Minibinder substitutions against bacterial ribonuclease HII

The binder covers a surface of bacterial ribonuclease HII made largely of loops and neighbouring helices, where charged side chains lie among glycines and hydrophobic residues. It is a 63-residue helical minibinder. Nothing here is measured experimentally: structures and binding effects alike are computational predictions.

Target sequence: MIIVGVDEAGRGPLVGSVVAGAVILPTDFNLPELTDSKKLSEKKRNILYHLITDQCQWSVGEASAQEIDEINILQATMLAMQRAVESLNVKYDQVLVDGNRCPDLCNCTAIVKGDLTEPVISAASIIAKVTRDRQMIELDKKYPQYGFAKHKGYGTKVHLEALQQYGAIEGEHRFSFAPVNRVQMRG

Starting binder sequence: MEDELDALFDLIDEKGRVTWRDMFEHLRSRGLSPREARELVRMFSRWYNSDQNFTDPGARRRR

Each trial makes one or more substitutions in the template, meaning the best design so far, and is compared with it. Substitutions always refer to the binder.

Trial 1. The W47K change, in helix 3, seems to hurt predicted binding badly. In the template, the tryptophan rests against target G155, L160 and P179, whereas the variant cannot be placed reliably on the target. Lysine swaps a broad ring for a flexible, charged chain, probably a poor match for this nonpolar patch.

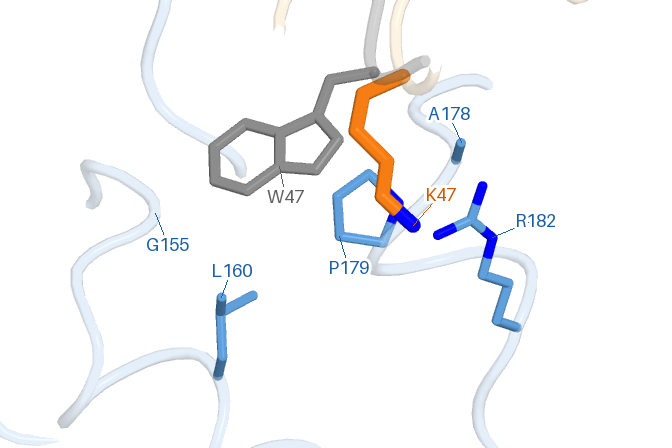
W47K laid onto the earlier design's pose, with the old side chain gray, the new one orange and target residues, including G155, L160 and P179, blue. These views use one predicted model apiece and draw its polar contacts as dashes; the discussion ignores those that don't recur across predictions.

Trial 2. W47D, when placed in the template, shifts predicted binding unfavorably. The variant has no dependable pose, but aspartate is presumably too short and polar to cover target G155, L160 and P179 as tryptophan does. With either charge faring worse, the lost nonpolar surface is the likelier cause.

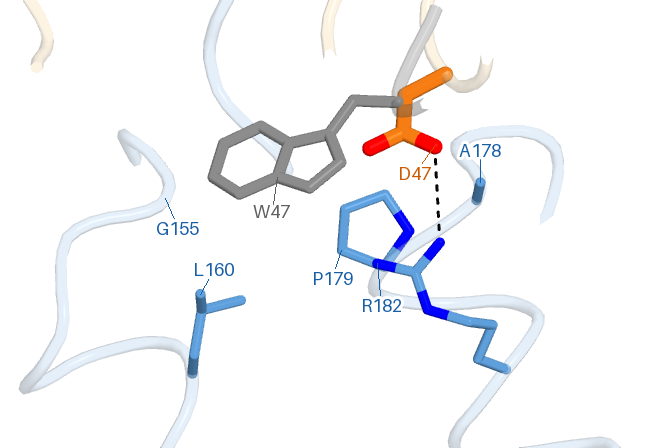
W47D beside target G155, L160, A178, P179 and R182.

Trial 3. From what the model says, D3Y together with W47M likely diminishes binding. The pair removes both the helix 1 carboxylate that pairs with target K39 and the helix 3 ring that lies on target G155, L160 and P179. Methionine is hydrophobic but may be too narrow to replace that ring. The new contacts are uncertain, and neither substitution can be blamed alone.

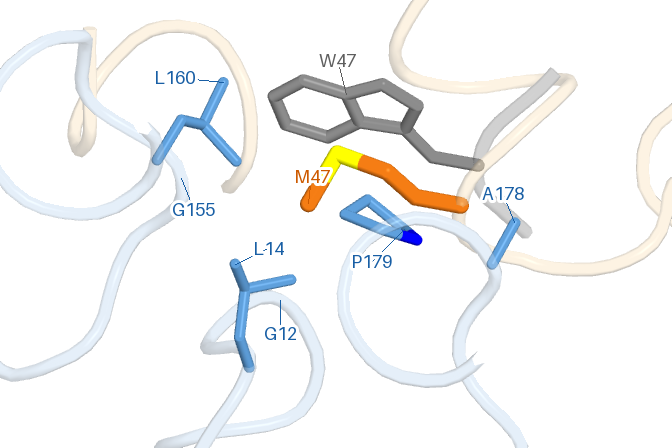
W47M with target L14, G155, L160 and P179 among the surrounding residues.

Trial 4. Where F9Y and D10M are made together in helix 1, the binder's predicted affinity drops steeply. Binder F9 lies against target R11 and G12, while binder D10 forms a salt bridge with R11 and a backbone hydrogen bond with target N100. No trustworthy pose emerges for the variant. Burying a new hydroxyl and losing a charge pair could each be costly, and the trial does not separate them.

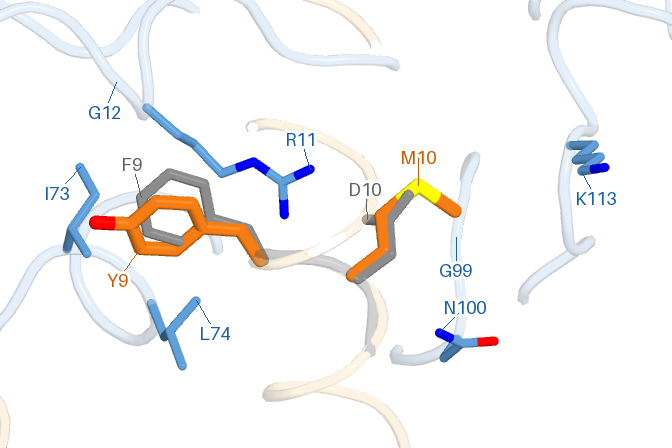
F9Y and D10M laid onto the earlier design's pose, near target R11, G12, I73, L74 and N100.

Trial 5. L5Q versus the template, in predicted binding: advantage to the template. This helix 1 leucine sits against the ring of target Y154. Glutamine is similar in size but polar, which suggests that the site prefers a hydrocarbon, although the variant's placement is unresolved.

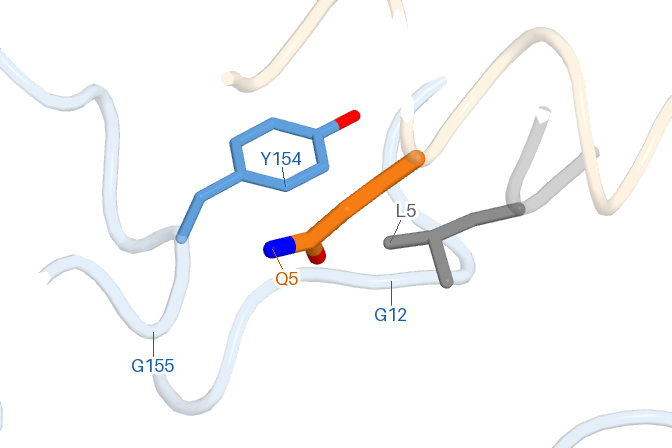
L5Q beside target G12, Y154 and G155.

Trial 6. F9I is predicted to be detrimental to binding, relative to the template. Isoleucine keeps the position hydrophobic, so shape may be what matters: a flat ring can probably reach along target R11 and G12 better than a short, branched chain. The model does not settle where the isoleucine would lie.

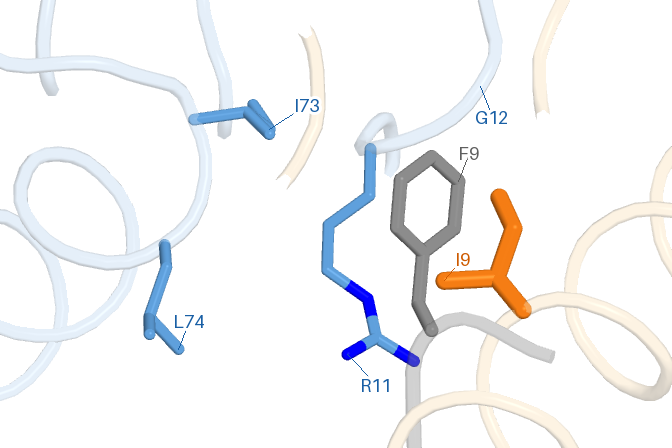
F9I beside target R11, G12, I73 and L74.

Trial 7. The E2L change seems to hurt considerably in the binding prediction. Near the start of helix 1, the glutamate forms a salt bridge with target K129 and leans on target Y154. Leucine could offer nonpolar contact but cannot pair with lysine, a plausible reason for the loss. The variant yields no reliable pose, and the starting design remains the template.

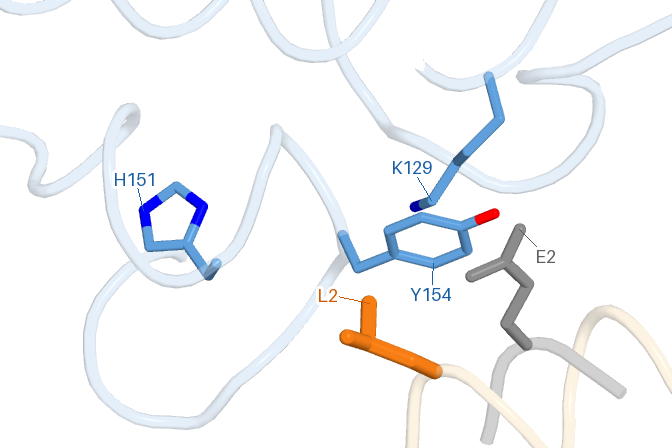
E2L beside target K129, H151 and Y154.

Trial 8. D3E and N53Y, when placed in the template, shift predicted binding favorably. In the loop after helix 3, binder N53 has no lasting target contact, whereas tyrosine reaches target L74. Binder position 3 loses its salt bridge with target K39 in this model. Elsewhere, binder M1 meets target G155, and binder D10 comes near the like-charged target D98. Covering a leucine with an aromatic ring could explain the gain, but neither substitution is tested alone. Both are carried forward.

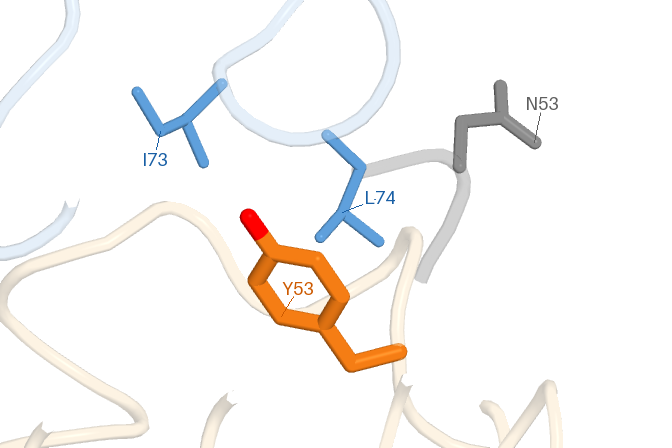
N53Y near target I73 and L74, with the old binder laid onto the new pose.

Trial 9. According to the model, Y48K likely diminishes binding by a wide margin. This loop tyrosine donates a hydrogen bond to the backbone of target G12, or at least pairs with it through such a bond, and nestles against both G12 and target F177. Lysine lacks the ring and the rigidly held hydroxyl that appear to suit the site. Its own contacts cannot be assigned with confidence.

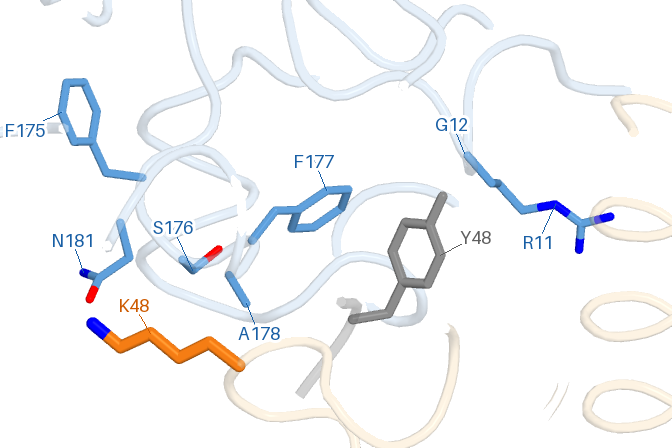
Y48K laid onto the earlier design's pose, near target R11, G12, S176 and F177.

Trial 10. Where Y48H is made, computed affinity slips. Histidine still touches target G12 and F177, but the hydrogen bond to the G12 backbone disappears, as does the salt bridge between binder D10 and target R11. A smaller ring seems to preserve the packing without matching the reach of tyrosine's hydroxyl.

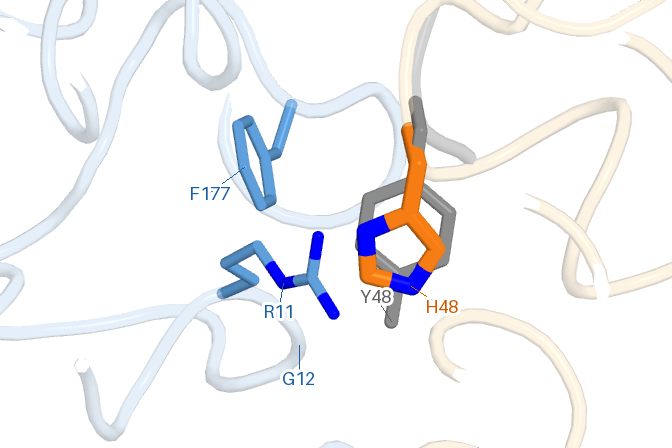
Y48H beside target R11, G12 and F177.

Trial 11. D13E versus the template, in predicted binding: advantage to the variant. In the current template, this helix 1 aspartate pairs with target R11, touches target G99 and makes a backbone hydrogen bond with target N100. Glutamate keeps only the salt bridge. Binder D6 gains a backbone hydrogen bond with R11 but approaches the like-charged target E8, binder D10 no longer sits close to target D98, and binder M1 moves from target G155 to Y154. The longer side chain may let the helix settle differently, though these mixed changes do not clearly explain the gain. D13E joins the template.

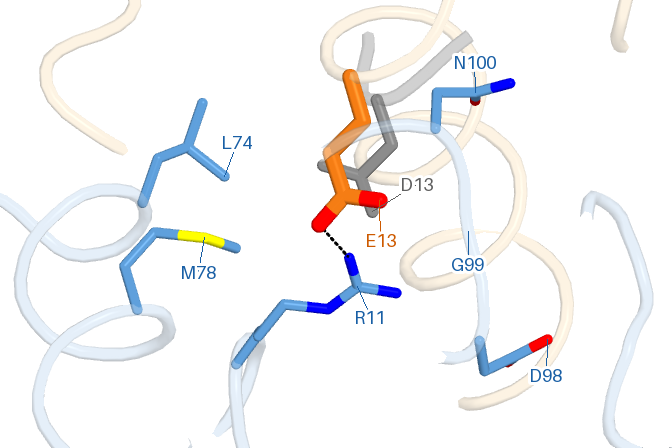
D13E with target R11, D98, G99 and N100 among the surrounding residues.

Trial 12. Relative to the template, D6E is expected to be detrimental to binding. Either acid at this helix 1 position pairs with target R11 and lies near target E8, but glutamate trades the backbone hydrogen bond with R11 for a hydrogen bond to target Y154. Binder M1, F9 and E14 lose their packing against target Y154, I73 and N100, respectively. New contacts, from binder E13 to target G99 and N100 and from binder E14 to target V112, apparently do not compensate. The extra length may disturb the fit along the helix.

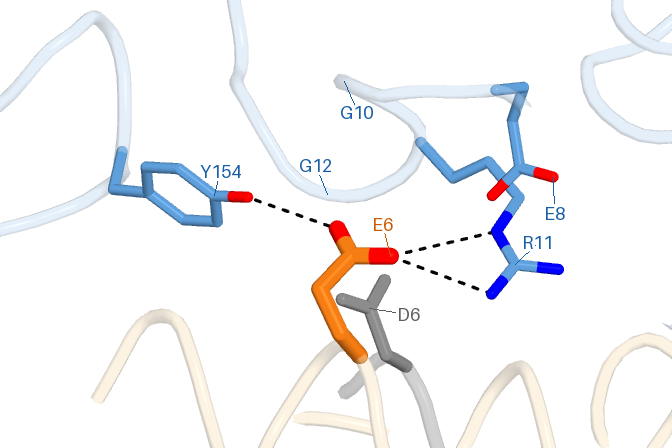
D6E beside target E8, G10, R11, G12 and Y154.

Trial 13. The S50L change seems to help predicted binding greatly. The loop serine makes no persistent contact, while leucine lies against target N72, I73 and L74. Binder E13 also switches its salt bridge from target R11 to R101 and rests against target L74 and R101. The likeliest explanation is that leucine buries hydrophobic surface that a small, polar serine cannot cover. S50L is carried forward.

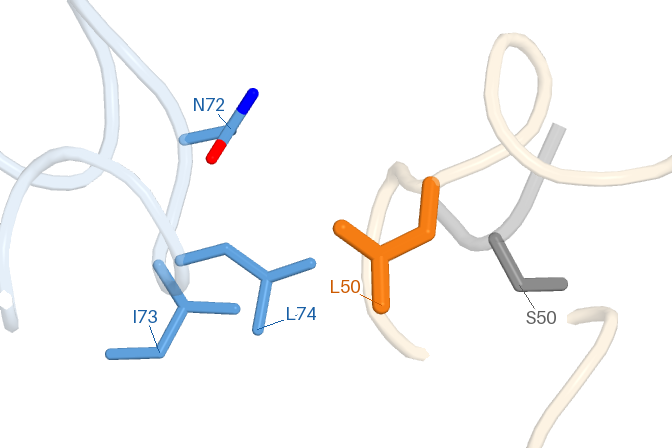
S50L beside target N72, I73 and L74.

Trial 14. E13M and W47F, placed together in the template, shift modelled binding unfavorably. Methionine retains contact with target L74 and R101 but cannot form the salt bridge. Phenylalanine keeps the contact with target P179 and the main-chain hydrogen bond with target A178, yet no longer reaches target L14, G155 or L160. Binder D10 and E14 gain backbone hydrogen bonds with target N100, although E14 stops packing against it. The lost charge, the smaller ring or both may be responsible.

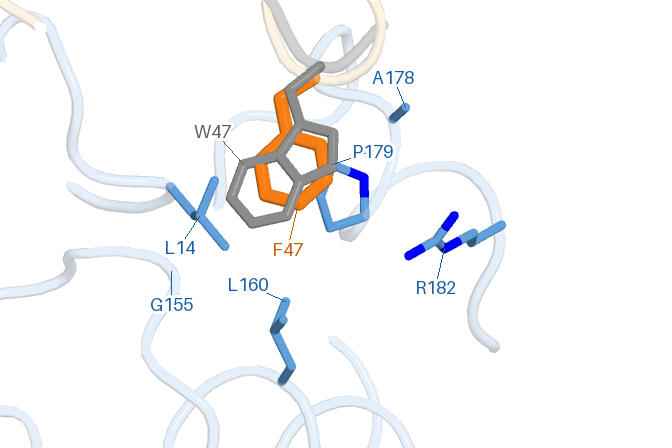
W47F with target L14, G155, L160, A178 and P179 among the surrounding residues.

Trial 15. From what the model says, Y48V likely weakens binding sharply. Valine still meets target F177 but loses both the packing and the hydrogen bond at target G12. Binder I12 and W47 also lose touch with target L74 and L160, respectively, and the salt bridge of binder E13 returns from target R101 to R11. Taken with lysine and histidine, this suggests that the position needs tyrosine's combination of ring, length and hydroxyl.

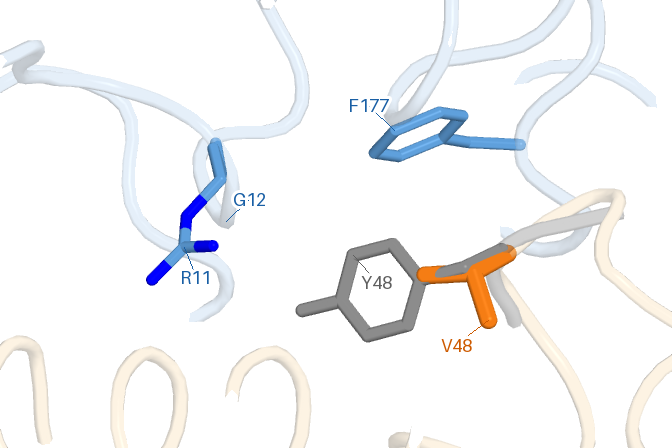
Y48V beside target R11, G12 and F177.

The best design overall is the variant from trial 13, which carries D3E, D13E, S50L and N53Y. It ranks far above the start in predicted binding, and its interface is modelled with confidence.

Final binder sequence: MEEELDALFDLIEEKGRVTWRDMFEHLRSRGLSPREARELVRMFSRWYNLDQYFTDPGARRRR

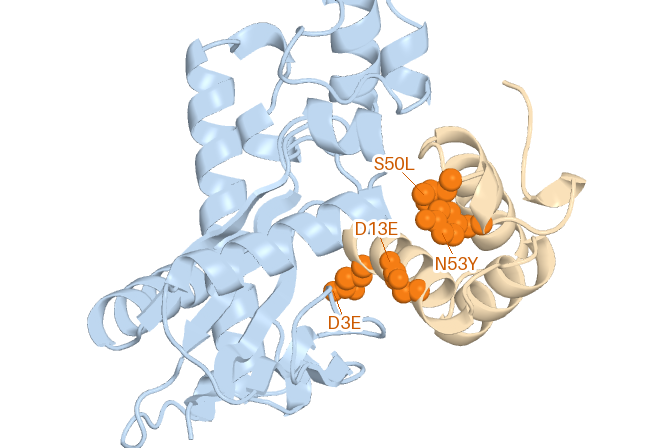
The whole final complex, with the target pale blue, the binder pale orange and the side chains that differ from the start shown as orange spheres.

Along binder helix 1, the predictions favor acids facing the target's basic residues: in the final model, binder E2, E3 and E13 pair with target K129, K39 and R101, respectively, and binder D6 and D10 with target R11. Length matters, with aspartate preferred at position 6 and glutamate at 13, while positions 3 and 10 are never tested alone. Between these acids, the favored residues are leucine at 5, against target Y154, and phenylalanine at 9, against target R11, G12, I73 and L74.

In helix 3 and the following loop, the predictions favor large side chains with ample nonpolar surface. Binder W47 spans target L14, G155, L160 and P179, and binder Y48 hydrogen-bonds to the backbone of target G12 beside target F177. Binder L50 covers target N72 to L74, joined by binder Y53, whose separate contribution is less certain. The changes predicted to be worth avoiding are a charge at position 47, a smaller or nonaromatic residue at 48, a polar residue at 5, and loss of the ring at 9 or the acid at 2.